A nanobody against a bacterial DUF4258 domain-containing protein

An aspartate in a loop of the target, a bacterial DUF4258 domain-containing protein, meets both an arginine and a tyrosine of the starting nanobody. The rest of the site spreads over strands, loops and a helix.

Target: MDCQNLVFSSHAIQQMFLRRISKNEVQAVVAYGEVIDQRPDDTPFPSYLLLYIVGGQPLHVVFSYDESTDTGYVVTAYIPDPRIWQDDFRTRR

Starting nanobody: QVQLVESGGALVQPGGSLRLSCAASGFTVSDYTMRWYRQAPGKEREWVAGIHVIGGPTKYEDSVKGRFTISRDDARNTVYLQMNSLKPEDTAVYYCAKASWDDGGYYNEYWGQGTQVTVSS

In silico complex, binder last:
Amino acid sequence: MDCQNLVFSSHAIQQMFLRRISKNEVQAVVAYGEVIDQRPDDTPFPSYLLLYIVGGQPLHVVFSYDESTDTGYVVTAYIPDPRIWQDDFRTRR
Amino acid sequence: QVQLVESGGALVQPGGSLRLSCAASGFTVSDYTMRWYRQAPGKEREWVAGIHVIGGPTKYEDSVKGRFTISRDDARNTVYLQMNSLKPEDTAVYYCAKASWDDGGYYNEYWGQGTQVTVSS
């Protein structure tokens, strides 16, 4: 996903801190990540679940996009739980 | 425990105004995208308005645009829907909703019980 502006929610910052996920890692997921789930009808903006492997660790980022301002919103970020996700971290068990 | 309690629904004449309130507990409204939906008798629930978690950008269904305004009051943990220039076709039960992705990657919506708005002469 490519956008002019990237904004983090207070919730996302808090969760990144607790999970030790850096802004640089999230930026990499947004820039290079694969869309593994999406809500194109989400309101007010479509939302996406992105996957990227950073330093051997899978990361998931929930990303919302306002095309009118070319602004990406980082809603949350987490390390996918292998009890929920298959070994590829893109398909739920 | 997440709870959403809508209030402010009433019987009004066409052209009238109402403000609906959605009091939230168990979460902070400014941390989530919040929405209003409505359901008229015999019809499917339809989206009316949304306010985004980050920065508060708003969007509206076309038939209410310019007449309805969604807003929130973080101090009261409450979401509002200001409805102006009401029409009989706005008659419905109005629901407040909390939308979120959880840490398992699931998308969830939580709904209140609704408040009845009736626009009739």

That aspartate is Asp42, with numbering running sequentially along each chain and following no antibody scheme. All structures and binding changes here are computed, and none is measured. Each step modifies the parent, the best design so far.

Step 1 is D102K, at a CDR3 aspartate that only grazes the target's Tyr78. It is predicted to be severely damaging. The variant cannot be placed on the target with confidence, so its contacts offer no explanation, and the parent stays.

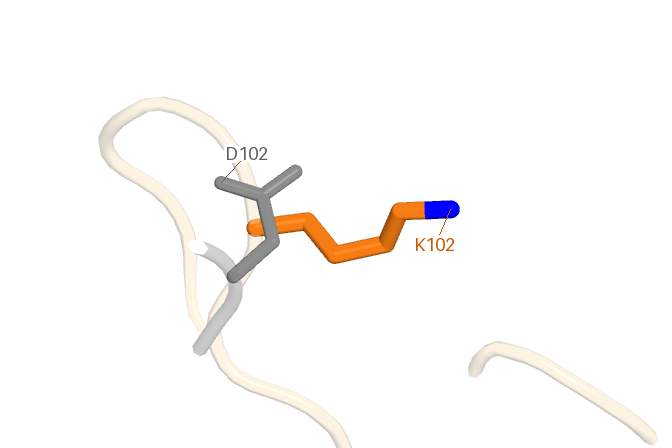
D102K is shown with the old side chain gray and the new one orange; target residues, blue elsewhere, are too distant to draw. These views use one predicted model apiece and draw its polar contacts as dashes; a bond that most other predictions lack is treated as absent in the text.

Step 2 is I54D+G104D. Ile54 in CDR2 rests on the target's Ser9 and Tyr73, while Gly104 in CDR3 brushes target residues Tyr78, Ile84, Trp85 and Arg92. The pair comes out far ahead in the prediction and is carried forward. The new Asp54 keeps the Ser9 contact and hydrogen-bonds to the backbone and side chain of target Ser10, whereas Asp104 stays peripheral. The binder's Asp31, Val53 and Asp103 gain packing on target His11, Ser9 and Arg19, respectively. A carboxylate plausibly suits the start of the target helix, though neither replacement can be credited alone.

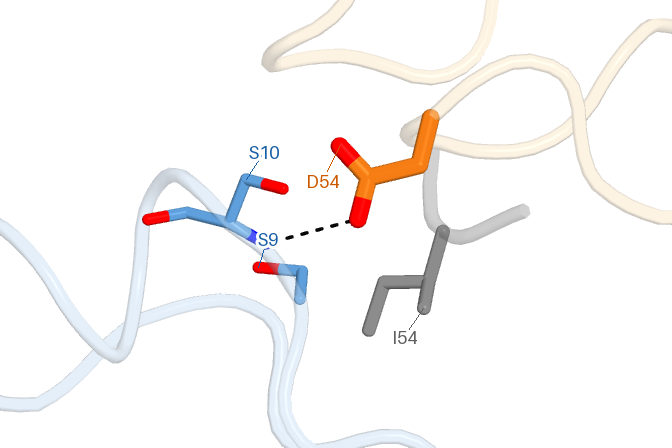
I54D is shown beside target Ser9 and Ser10, with the old binder laid onto the new pose.

Step 3 tries R35K+D54N. The binder's Arg35 forms a salt bridge with target Asp42 and hydrogen bonds with Thr43, and its Asp54 holds target Ser9 and Ser10. The result is predicted to be neutral, leaving the parent in place. Lysine preserves the polar links, and binder Trp47 picks up target Pro44. Asparagine loses the Ser10 bonds, so these may be dispensable or compensated here.

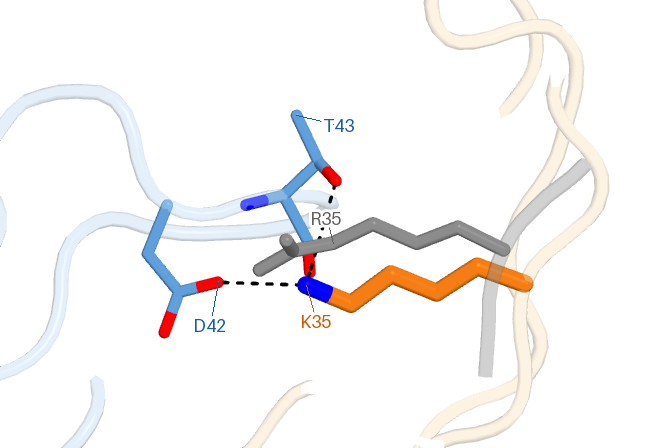
R35K is shown with target Asp42 and Thr43.

Step 4, V29S, changes a CDR1 valine with no lasting target contact. It is predicted to be beneficial and joins the parent. Serine makes no stable contact either, so the interface does not explain the gain; an effect on loop shape is one possibility.

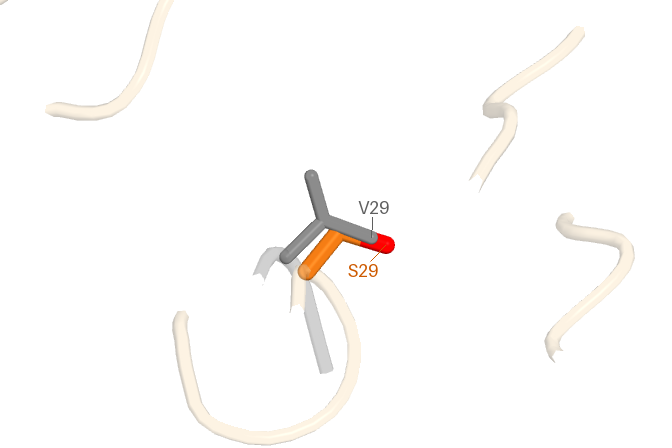
V29S is shown with no target residue near enough to draw.

Step 5 is Y32F+H52L. The binder's Tyr32 skims target His11, and its His52 lies against target Pro44, Phe45 and Tyr73 while hydrogen-bonding to Ser64. The prediction puts this variant far behind. Phenylalanine has no persistent contact, and leucine keeps the packing without the bond. Leaving the Ser64 hydroxyl unpartnered may contribute.

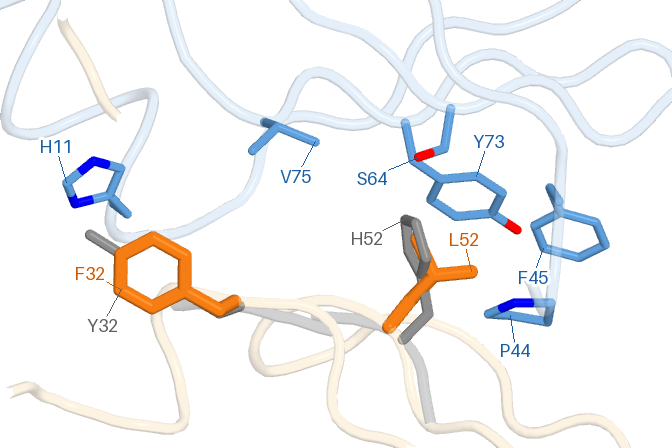
Y32F+H52L is shown with target His11, Pro44, Phe45, Ser64 and Tyr73.

Step 6 makes G105E+Y106D in CDR3. The glycine backbone hydrogen-bonds to target Tyr78 and Arg92, and the tyrosine leans on target Ile84 and Arg92. The combination is predicted to be strongly deleterious. The Tyr78 bond and Ile84 packing disappear, as does the contact of binder Trp101 with target Gln38. Binder Asp104 gains contacts with target Tyr78 and Trp85 but approaches Asp81, suggesting a shifted loop that meets charge repulsion.

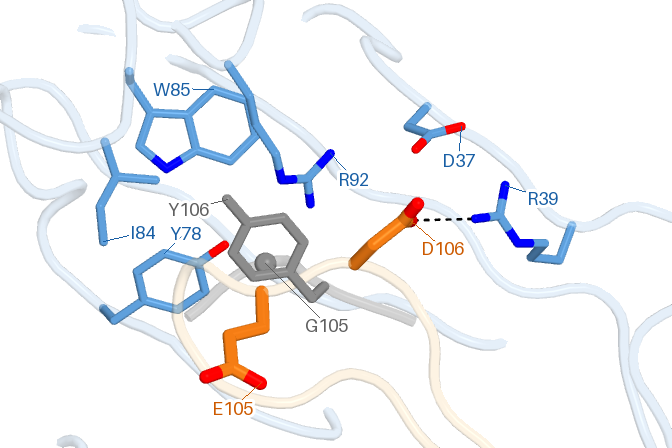
G105E+Y106D is shown with target Tyr78, Ile84, Trp85 and Arg92.

Step 7 is H52Y+D103F. Binder His52 supplies the bond to target Ser64, while Asp103 in CDR3 hydrogen-bonds to target His11 and Thr76 and pairs with Arg19. This comes out far behind in the prediction. Tyrosine retains the Ser64 bond and adds one to the backbone of target Tyr73, but phenylalanine merely rests on His11. Losing the aspartate's polar network is a likely cost, although tyrosine's bulk cannot be cleared of blame.

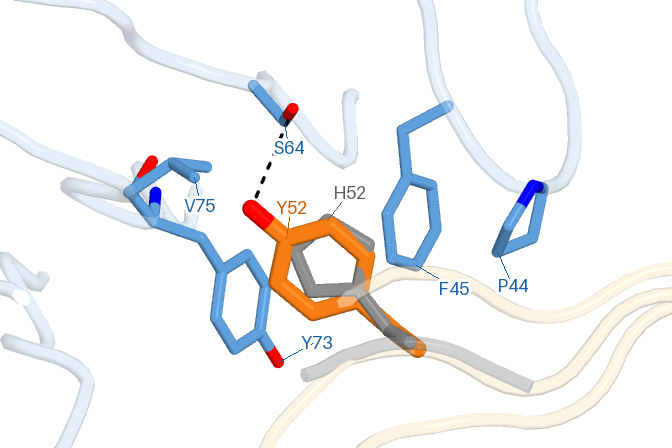
H52Y is shown among target Pro44, Phe45, Ser64, Tyr73 and Val75.

Step 8, R35G+D103G, replaces the arginine facing target Asp42 and Thr43 and the aspartate facing His11, Arg19 and Thr76. It is predicted to be highly damaging. The binder's Gly35 holds no contact, and its Gly103 only just reaches target Tyr78. Both salt bridges are gone, which probably matters, but their shares cannot be separated.

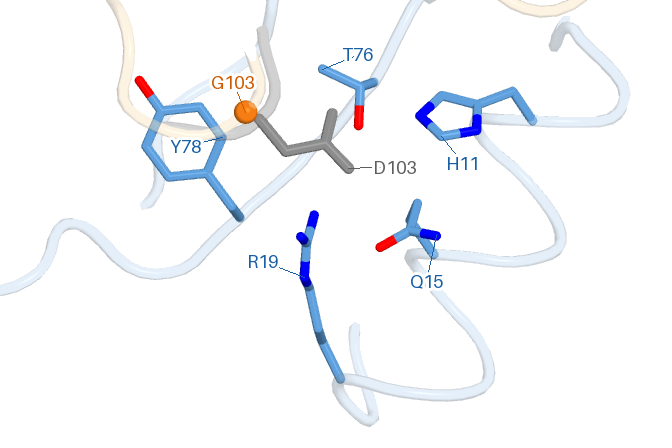
D103G is shown with target His11, Gln15, Arg19, Thr76 and Tyr78.

Step 9 is G105I+Y107L. Binder Gly105 bonds to target Tyr78 and Arg92, and binder Tyr107 lies on target Arg39 and Asp42, hydrogen-bonding to the latter. The variant falls far behind in the prediction. No reliable pose emerges, so crowding by isoleucine and loss of the tyrosine hydroxyl remain conjectures.

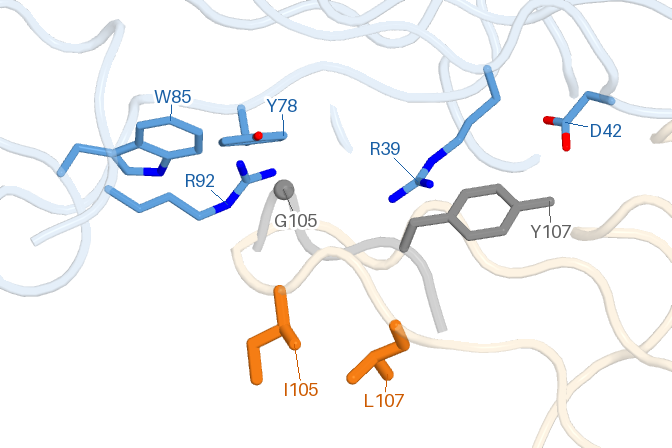
G105I+Y107L is laid onto the parent's pose beside target Arg39, Asp42, Tyr78, Trp85 and Arg92.

Step 10, D54S, shortens the side chain that meets target Ser9 and Ser10. It is predicted to be deleterious. Serine trades these contacts for target Tyr73, and binder Val53 gains target Val75. Since asparagine was tolerated alongside R35K without the Ser10 bonds, side-chain size and shape may matter as well as hydrogen bonding.

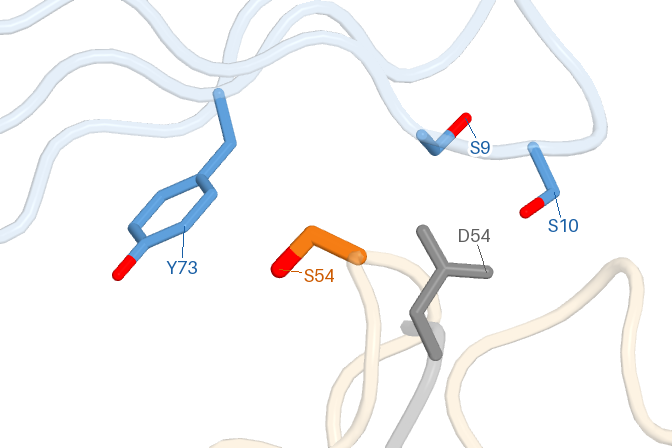
D54S is shown with target Ser9, Ser10 and Tyr73.

Step 11 makes H52L alone, at the histidine touching target Pro44, Phe45, Ser64 and Tyr73. The prediction places it far behind the parent. Leucine again keeps the packing and loses the Ser64 bond, so Y32F is not needed for a large loss. The site seems to prefer a flat ring with a polar edge.

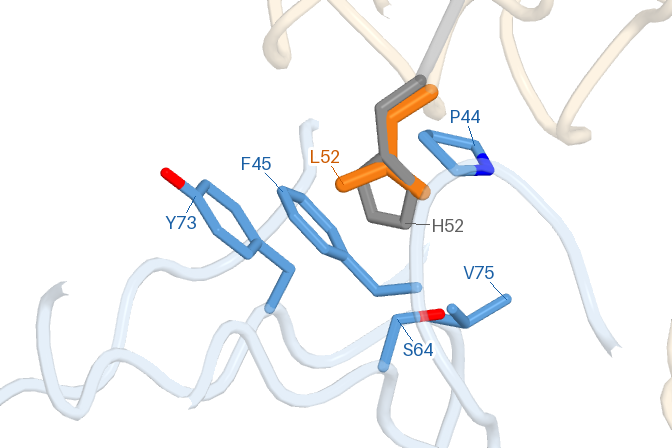
H52L is shown among target Pro44, Phe45, Ser64, Tyr73 and Val75.

Step 12 is S30G+T33S in CDR1, where the serine has no regular target partner and the threonine sits on target Pro44. The pair is predicted to be tolerated, with no gain, and is not kept. Glycine makes no stable contact and the new serine just brushes target Thr43 and Pro44, suggesting that the threonine methyl is dispensable.

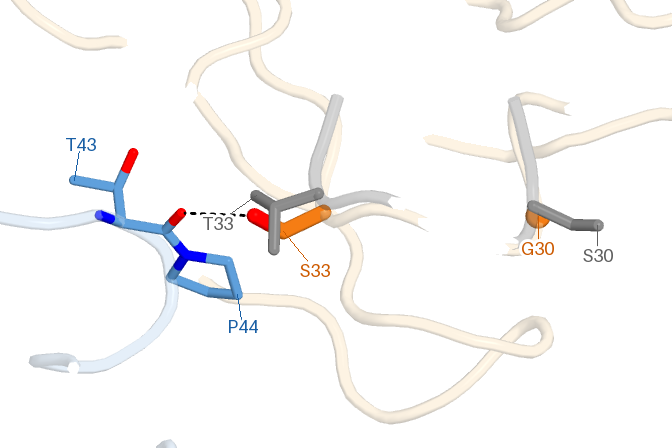
S30G+T33S is shown with target Thr43 and Pro44.

Step 13 brings H52F+P57D to CDR2. Both old residues touch target Phe45 and Tyr73, and the histidine also meets Pro44 and Ser64. Together they are predicted to be damaging, though less so than H52L. Phenylalanine packs without the hydrogen bond, aspartate leaves Tyr73 and sits near the like-charged target Asp66, and binder Val53 loses target Ser9. A ring may substitute for histidine better than leucine does, but either replacement could cause the loss.

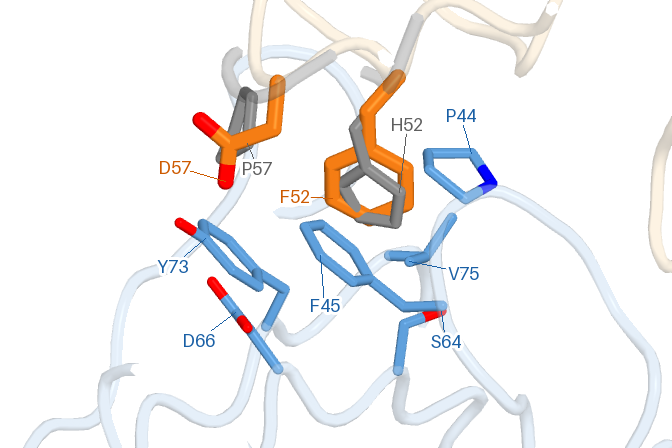
H52F+P57D is shown with target Pro44, Phe45, Ser64, Asp66 and Tyr73.

Step 14 takes S30G by itself, at the CDR1 serine lacking a steady partner. It comes out behind in the prediction. Glycine has no partner either, so contacts do not account for this. The loop may become more flexible, a cost that T33S perhaps offset earlier.

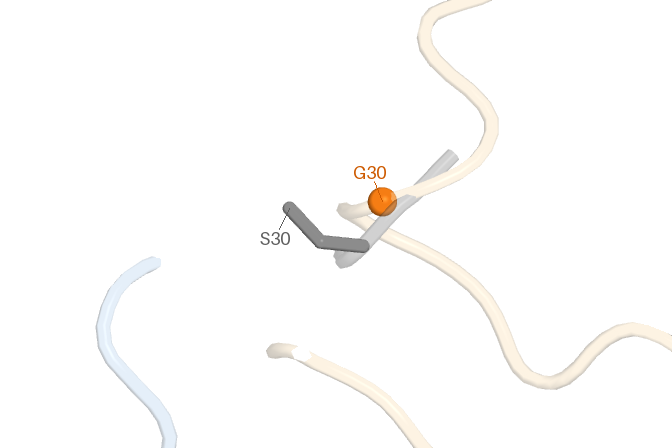
S30G is shown with no target residue within drawing range.

Step 15 isolates G105E, at the glycine whose backbone bonds to target Tyr78 and Arg92. It is predicted to be strongly deleterious. Glutamate makes neither bond and only grazes Arg92, and binder Trp101 again loses target Gln38. With the isoleucine variant also far behind, the loop probably needs glycine's small size or backbone freedom.

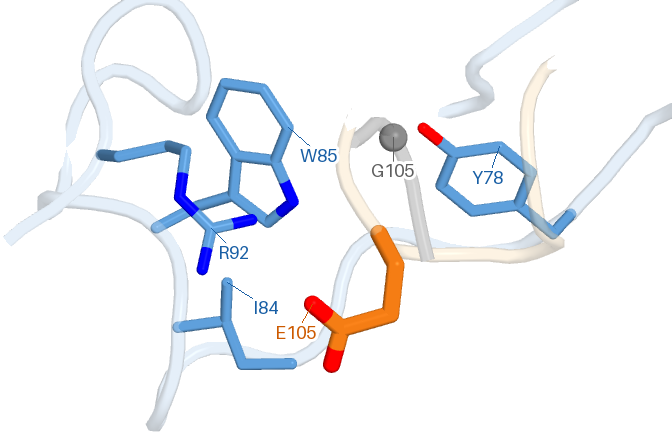
G105E is shown with target Tyr78, Ile84, Trp85 and Arg92.

Step 16 is W101E. This CDR3 tryptophan covers the target's strand residues Asp37, Gln38, Arg39, Ser47, Leu49 and Val62, hydrogen-bonding to Ser47. The replacement is predicted to be severely damaging. Glutamate gains a salt bridge with Arg39 but lies near Asp37, and binder Tyr107 loses its packing on target Asp42. An ion pair apparently cannot replace a broad ring on this partly hydrophobic surface.

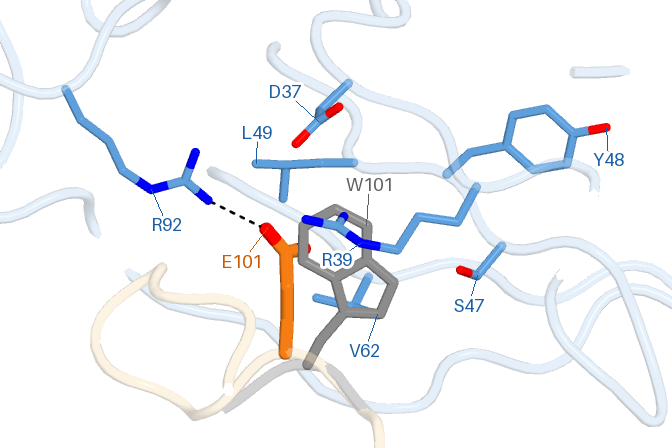
W101E is shown with target Asp37, Arg39, Ser47, Leu49 and Val62.

The best design is therefore V29S+I54D+G104D, reached in step 4. It comes out far ahead of the start in the prediction, with an interface modelled at moderate confidence.

Final nanobody: QVQLVESGGALVQPGGSLRLSCAASGFTSSDYTMRWYRQAPGKEREWVAGIHVDGGPTKYEDSVKGRFTISRDDARNTVYLQMNSLKPEDTAVYYCAKASWDDDGYYNEYWGQGTQVTVSS

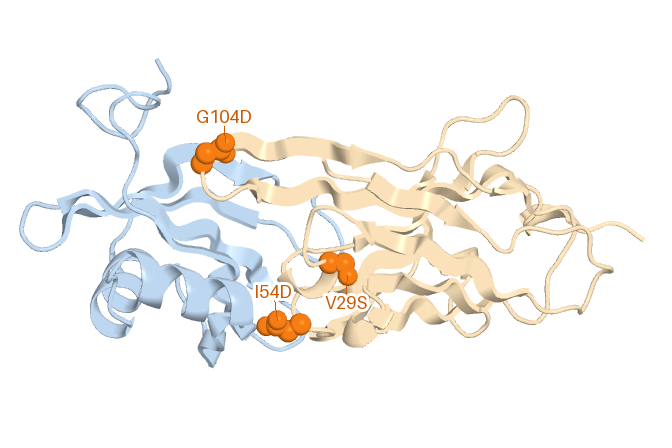
The final complex is shown with the target pale blue, the binder pale orange and the side chains changed by V29S+I54D+G104D as orange spheres.

Against this target, the predictions most clearly favor a binder with tryptophan at 101 to cover the strands, histidine at 52 to pack while bonding to target Ser64, and glycine at 105 to bring the backbone to target Tyr78 and Arg92. They prefer aspartate over serine at binder position 54, beside the helix, and favor serines at 29 and 30 for reasons the contacts leave open. Evidence from paired replacements also supports a positive residue at 35 and tyrosine at 107 around target Asp42, tyrosine at 106 against target Ile84, and aspartate at 103 facing target Arg19. On the binder, they disfavor leucine at 52, glutamate at 101 or 105, and lysine at 102, and they suggest caution with new carboxylates near the target's own.